The target is a YdhG-like domain-containing protein from Pelagimonas, possibly a single domain of it: MDAQITAELDAAVVELLLEICPEVRFVPKYGGKLFEAVAGDASSQFGGYFFYKNHMNIEFTKGVNLADPTGILHGAGKLRRHIKITSMQELQTAAVRELIGQAADRA

The starting binder is a nanobody (VHH): EVQLQASGGGLVQAGGSLRLSCAASRSDGINILDGWYRQAPGKQRELVASINIFGFIIYPDSVKGRFAISRDNAENTVYLQMNSLKPEDTAVYYCNTVFGRRGQFWGQGTQVTVSS

In silico complex, binder last:
């Protein structure tokens, strides 16, 4: 993914997470950054974001438990689900914000 | 009001080094991202380095290994160390800061000219 687009998406994810979960920390792991709701508590990690060649994923550790009325969650795992994001427009939707809010509330 | 002041540009021989700095005034906003961009004549402005509030850094391939961004939070200053400079690095360099809720702010550009 282009470095400028990556930097813009990174900044937007950071801003969105801080707005929803002001105490959030970001932990580099698995080639991405994990959302940690309680600083220093790995059990409070509820998701993360990961950059790939052509997109970014926002992953939810227990995404199966989230209400997804617009059907934007992907994944076939037992608990984990993700959203695929290719643009700022996709990131800055009510559906994405709602899923992050649900995940942070359950963390 | 956020005020950004970029400095450190100049004329340098190929293979040389320059260090740019960008000082920001105090703000009550949260500093989400600091970045350096450049624009050569007839080209679009492009990112050359960014560092976010948690210290995560991004470089495009064109400068990776040659440029290094750093930040001094106590002085609200962001630096760009440019090493192994090439004529194609010739451009006006701009600093940019994204503050949450307040949007992004740009400094005045500083000219960097790399002669062969």

Numbering is sequential along each chain, with no antibody scheme. The site combines a helical face of the target, running from A3 to L18, with neighbouring strand residues such as F26, P28 and K33. The helical face mixes small or greasy side chains (A3, A7, A11, V14) with the acids D10 and E15. The nanobody meets it with all three CDR loops and part of its framework, while CDR2 also reaches the strands. All structures and outcomes here come from comparing computed models, and none has been measured.

## Candidate 1: I32->V

The first swap shortens the binder's I32, a CDR1 residue resting against target A11 and E15. The candidate underperforms the starting design in silico. It has no reliable modelled pose, so I can only infer that isoleucine's extra carbon helps fill the space against the helix.

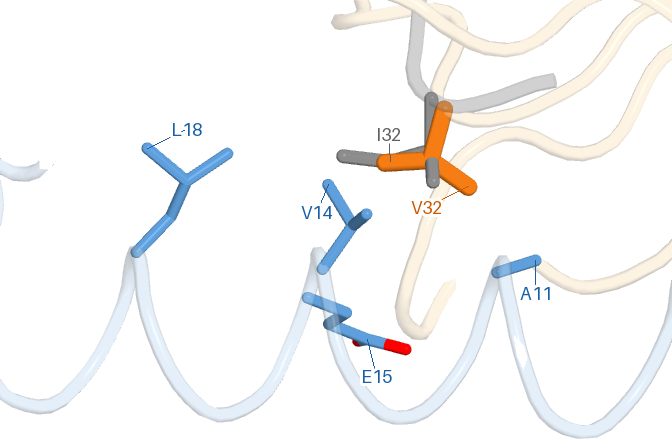
I32->V near target A11, V14, E15 and L18, with the old side chain gray, the new one orange and the target residues blue. Here and below, any dashes link polar atoms that lie close in one sampled model; only those that persist from model to model count as bonds in the text.

## Candidate 2: I32->D

The same isoleucine, over target A11 and E15, now becomes aspartate. Predicted binding is reduced. The nanobody's placement is uncertain, but trading a hydrophobic group for a negative charge beside E15 is a plausible cost.

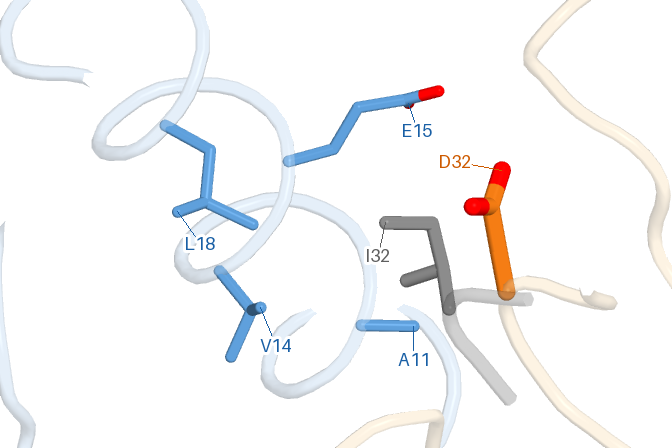
I32->D with target A11, V14, E15 and L18.

## Candidate 3: N52->R

In CDR2, arginine replaces N52, which hydrogen-bonds to target D10. This scores below the start and yields no dependable pose. Arginine can pair with aspartate in principle, but it may be too long for a gap that asparagine already spans.

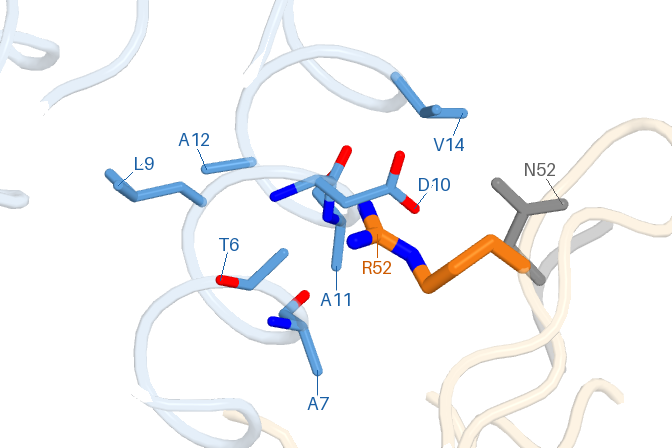
N52->R, overlaid on the earlier pose, among target residues including A7, D10, A11 and V14.

## Candidate 4: F56->Q

The ring of CDR2's F56 lies against target F26, P28 and K33, and here it gives way to glutamine. The swap is predicted to diminish binding. The new geometry is unresolved, though a polar amide is probably a poor partner for an aromatic ring, a proline and a lysine's hydrocarbon stem.

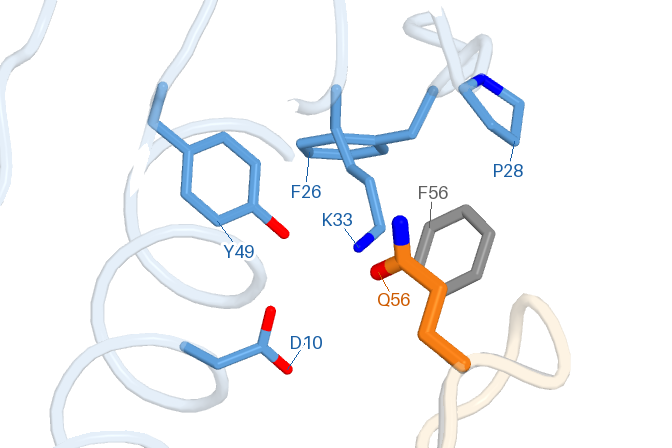
F56->Q, overlaid on the earlier pose, with target D10, F26, P28, K33 and Y49.

## Candidate 5: Y59->Q and R101->S

Y59 in CDR2 only grazes target A3, while R101 in CDR3 makes a backbone hydrogen bond to target E15. With both swapped, the candidate underperforms the start in silico. No trustworthy pose emerges, and the cost cannot be assigned to either swap.

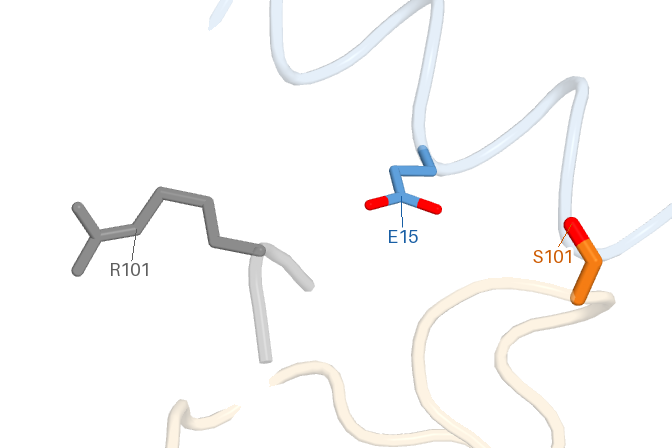
R101->S, overlaid on the earlier pose, beside target E15.

## Candidate 6: I53->Q

Glutamine takes the place of I53, a CDR2 residue in glancing contact with target V14. Predicted binding is reduced. So faint an original contact explains little, and the new complex is too uncertain to interpret.

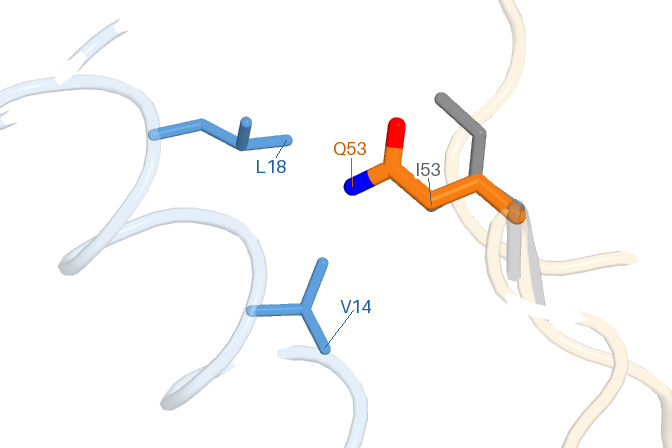
I53->Q, overlaid on the earlier pose, with target V14 and L18.

## Candidate 7: Y59->G

This swap removes the side chain of the binder's Y59, which just brushes target A3. The result scores below the start, which remains the best design so far. There is no settled pose to inspect, but the tyrosine may support the nanobody's own structure at the end of CDR2.

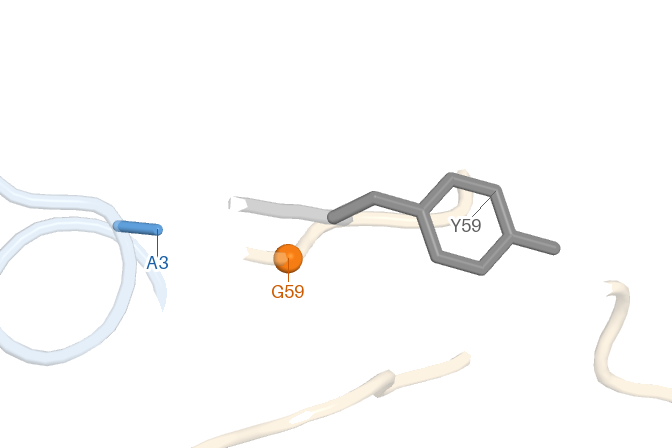
Y59->G, overlaid on the earlier pose, near target A3.

## Candidate 8: F99->L

F99 in CDR3 has no consistent contact with the target, and it becomes the smaller leucine. Predicted binding is greatly improved, making this the best design so far. L99 makes no regular contact either, so the interface contacts do not explain the gain. An effect on how CDR3 sits against the rest of the nanobody is one possibility.

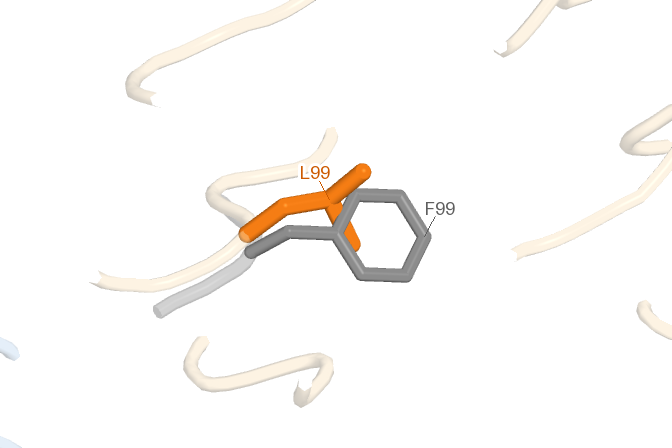
F99->L, with no target residue close enough to be drawn.

## Candidate 9: I53->R and I57->E

With L99 in place, two CDR2 isoleucines become charged. I53 skims target V14, and I57 has no regular partner on the target. The pair outperforms the best design so far in silico, and both swaps are carried forward.

R53 forms a salt bridge with target E15 and lies along L18, which suits a charged tip on a long aliphatic stem, while E57 stays out of steady contact. Meanwhile, binder I32 loses target A11, F56 loses P28, and framework L47 loses its backbone hydrogen bond to Q4. The salt bridge is a tempting explanation, but neither swap is tested alone.

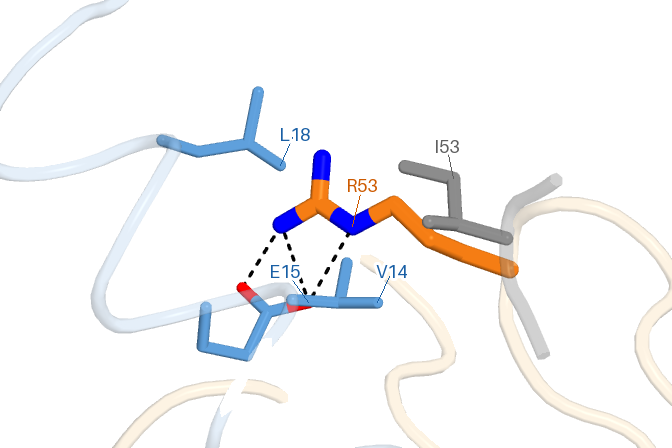
I53->R with target V14, E15 and L18.

## Candidate 10: R53->Y and F54->L

Tyrosine replaces the arginine that engages target E15 and L18, and leucine replaces its CDR2 neighbour F54, which covers target V14, L18 and F26. This candidate scores far below the best design so far. It cannot be placed with confidence. Tyrosine cannot form the salt bridge and leucine offers less surface than phenylalanine, so either swap, or both, could be responsible.

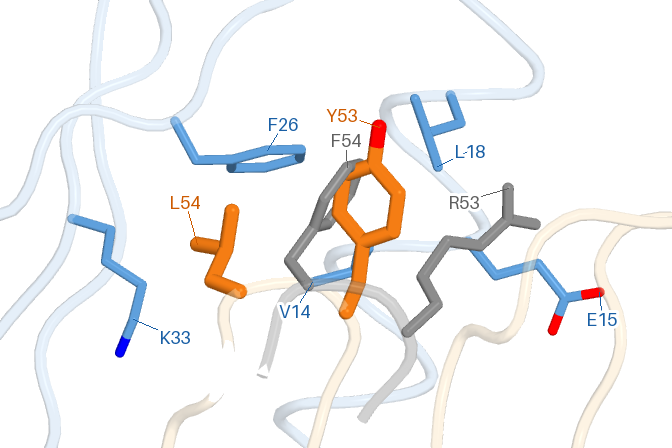
R53->Y and F54->L with target V14, E15, L18, F26 and K33.

## Candidate 11: I58->L and Y59->K

I58 of CDR2 nestles against target A3, T6 and A7, with Y59 at the fringe of A3. Swapping both is predicted to diminish binding sharply, and no clear pose remains. Leucine's different branching may fit this shallow surface poorly. However, every candidate that replaces Y59 fares worse, so losing the tyrosine could matter as much.

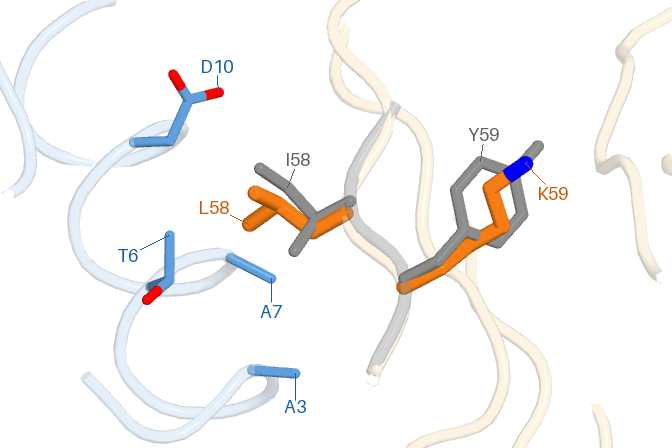
I58->L and Y59->K, overlaid on the earlier pose, with target A3, T6, A7 and D10.

## Candidate 12: L33->Q

In CDR1, L33 leans on target A11 and is changed to glutamine. The swap is predicted to boost binding, and it joins R53, E57 and L99 in the best design so far.

Q33 keeps the A11 contact and adds a hydrogen bond to the backbone of target A7, a likely source of the gain. Binder I32 now touches target A11 and V14, and L47 recovers its backbone bond to Q4. Binder R53 loses its salt bridge, and both it and F54 leave target L18, so the improvement comes without the E15 pairing.

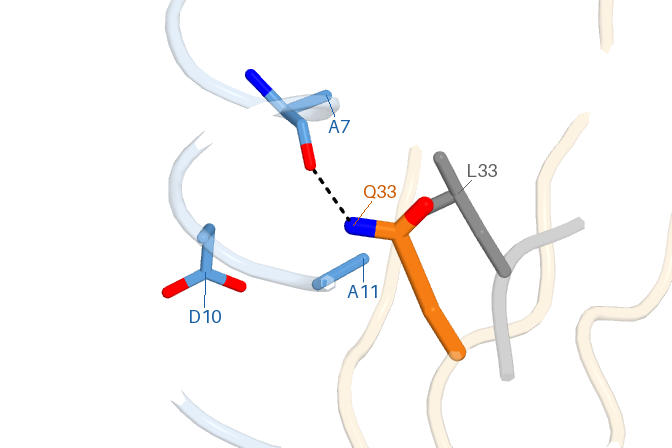
L33->Q with target A7, D10 and A11.

## Candidate 13: F54->W and F56->W

Both CDR2 phenylalanines grow into tryptophans. At this stage F54 contacts target V14, V24, R25 and F26, and F56 contacts F26, P28 and K33. The candidate underperforms the best design so far in silico.

W54 keeps the old partners and adds L18, while W56 leaves F26 and P28 to lie against G32, K33, Y49 and F51. Binder N52 also gains a hydrogen bond to target Y49. The larger rings may fit less comfortably despite their wider reach, though their effects cannot be separated.

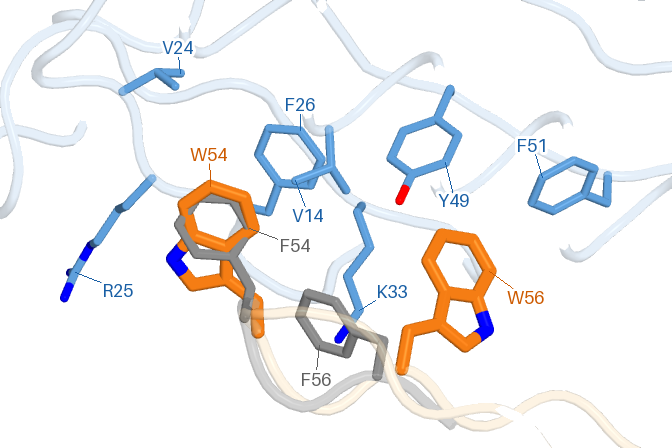
F54->W and F56->W with target V14, V24, R25, F26, K33, Y49 and F51.

## Candidate 14: F54->T

The binder's F54, which spans from target V14 on the helix to V24, R25 and F26, is cut down to threonine. Predicted binding is greatly reduced.

T54 reaches only F26 and K33, and binder N52 slips off target V14. New contacts from binder Q33 to A7, N52 to Y49 and R53 to V14 do not compensate. Because this swap stands alone, it suggests that position 54 needs a sizeable hydrophobic group bridging helix and strand.

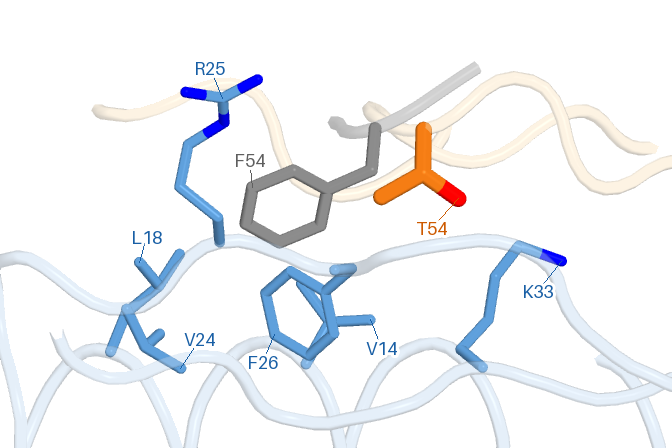
F54->T with target V14, L18, V24, R25, F26 and K33.

## Candidate 15: F56->M

Flexible methionine replaces the binder's F56 ring, which sits on target F26, P28 and K33. Predicted binding is essentially unchanged, and F56 stays.

M56 settles against target D10, G32, K33, Y49 and F51. Hydrogen bonds appear from binder Q33 to D10 and from N52 to Y49, and F54 reaches L18, but L47 loses its bond to Q4. This looks like an even trade. Set beside the earlier glutamine, it suggests that hydrophobic character matters more here than aromaticity.

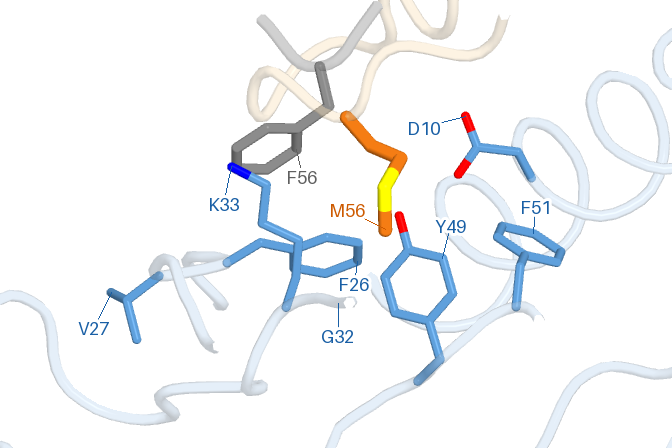
F56->M with target residues including D10, F26, K33, Y49 and F51.

## Candidate 16: N31->M and F56->M

The same swap of F56, over target F26, P28 and K33, is paired with methionine at N31, a CDR1 residue without a lasting target contact. The candidate scores about level with the best design so far and is not kept.

M31 finds no steady partner, and M56 again shifts toward target D10, G32 and Y49. The hydrogen bonds change as in candidate 15, with an added backbone bond between binder F54 and target K33. Position 31 seems to contribute little.

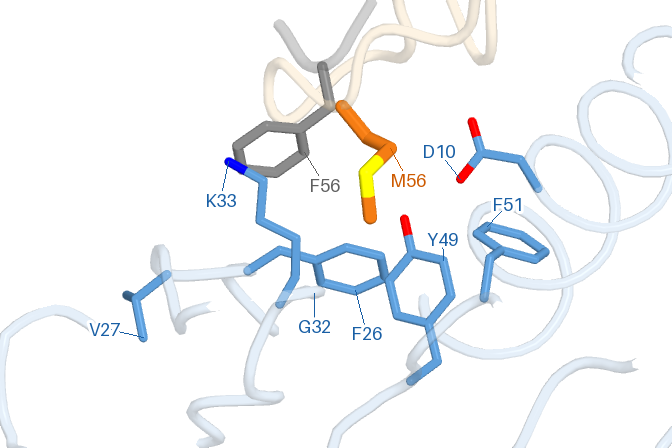
F56->M in candidate 16, with target residues including D10, G32, K33 and Y49.

## Candidate 17: G55->D

G55 lies between the two CDR2 phenylalanines and makes no persistent contact with the target. With aspartate there, the design performs about the same in silico, so glycine is retained. D55 does not engage the target, although binder F56 picks up target V27 and R101 regains its backbone bond to E15. The position probably has room for a side chain that faces solvent.

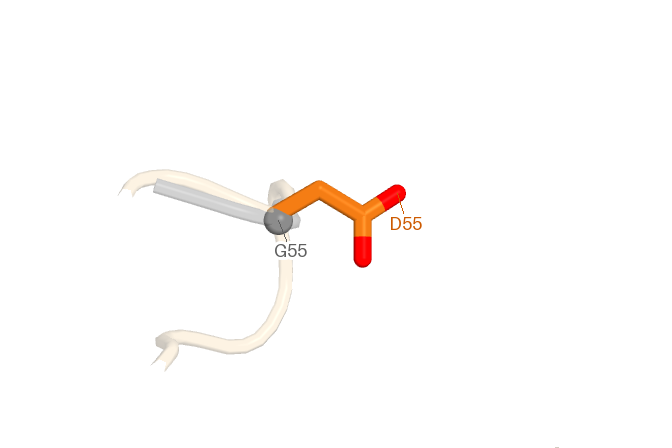
G55->D, with no target residue near enough to be shown.

## Candidate 18: I30->N and F56->M

I30 in CDR1, at the very edge of target L18, becomes asparagine, while methionine again replaces the ring over target F26, P28 and K33. There is no appreciable change in predicted binding, and neither swap is adopted.

N30 has no stable contact, and M56 and the hydrogen bonds rearrange as in candidate 15. Binder R53 regains target L18, whereas I32 loses E15 and I58 loses A3. The gains and losses appear to cancel.

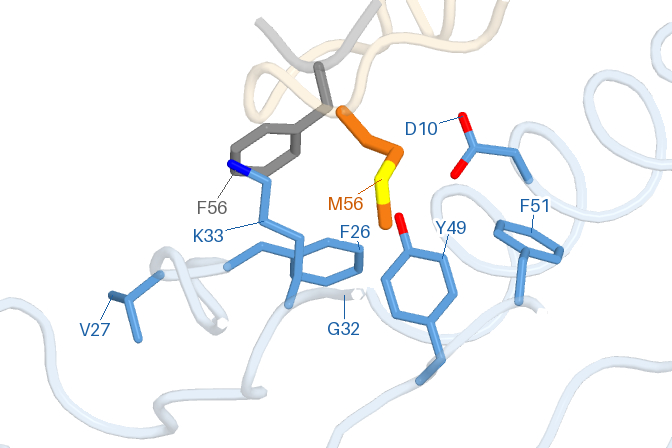
F56->M in candidate 18, with target residues including D10, K33, Y49 and F51.

## The final design and what the target wants

The best design overall is candidate 12, which carries L33->Q, I53->R, I57->E and F99->L: EVQLQASGGGLVQAGGSLRLSCAASRSDGINIQDGWYRQAPGKQRELVASINRFGFEIYPDSVKGRFAISRDNAENTVYLQMNSLKPEDTAVYYCNTVLGRRGQFWGQGTQVTVSS

It scores far above the start, and its interface is predicted with confidence.

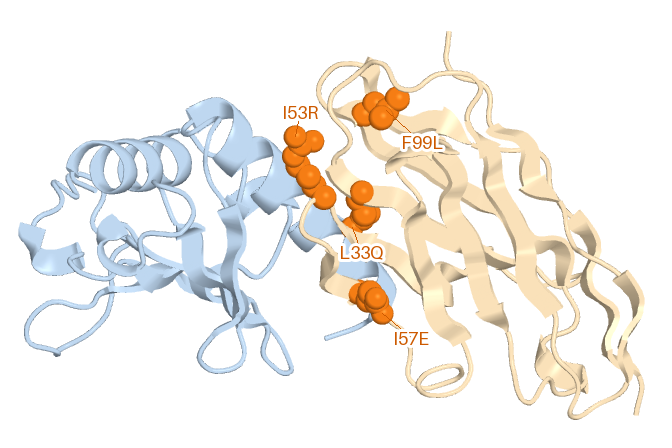
The final complex, with the target pale blue, the binder pale orange and the side chains that differ from the start as orange spheres.

The predictions favor a binder that covers the target's helical face with close-fitting hydrophobic side chains. I32 lies over target A11, V14 and E15, and I58 over A3, T6, A7 and D10. Framework residues Y37, L47 and P60 enclose the end at target A3 and Q4. Within this surface, neutral amides supply hydrogen bonds, from Q33 to the target's A7 backbone and from N52 to its D10.

Toward the strands, the predictions favor phenylalanine at binder position 54, bridging target V14 and F26, and a hydrophobic side chain at 56, where methionine does about as well as phenylalanine. Leucine at 99 is strongly favored over phenylalanine despite having no steady target contact. R53 and E57 are supported only as a pair, and the R53 salt bridge is absent from the final model.

The models argue against a shorter or acidic residue at binder position 32, arginine at 52, glutamine at 53 or 56, threonine at 54, and tryptophans at both 54 and 56. The pairs Y53 with L54 and L58 with K59 are strongly disfavored, and Y59 is best left in place. Added contacts alone are a poor guide, since several candidates gain them with no improvement in predicted binding.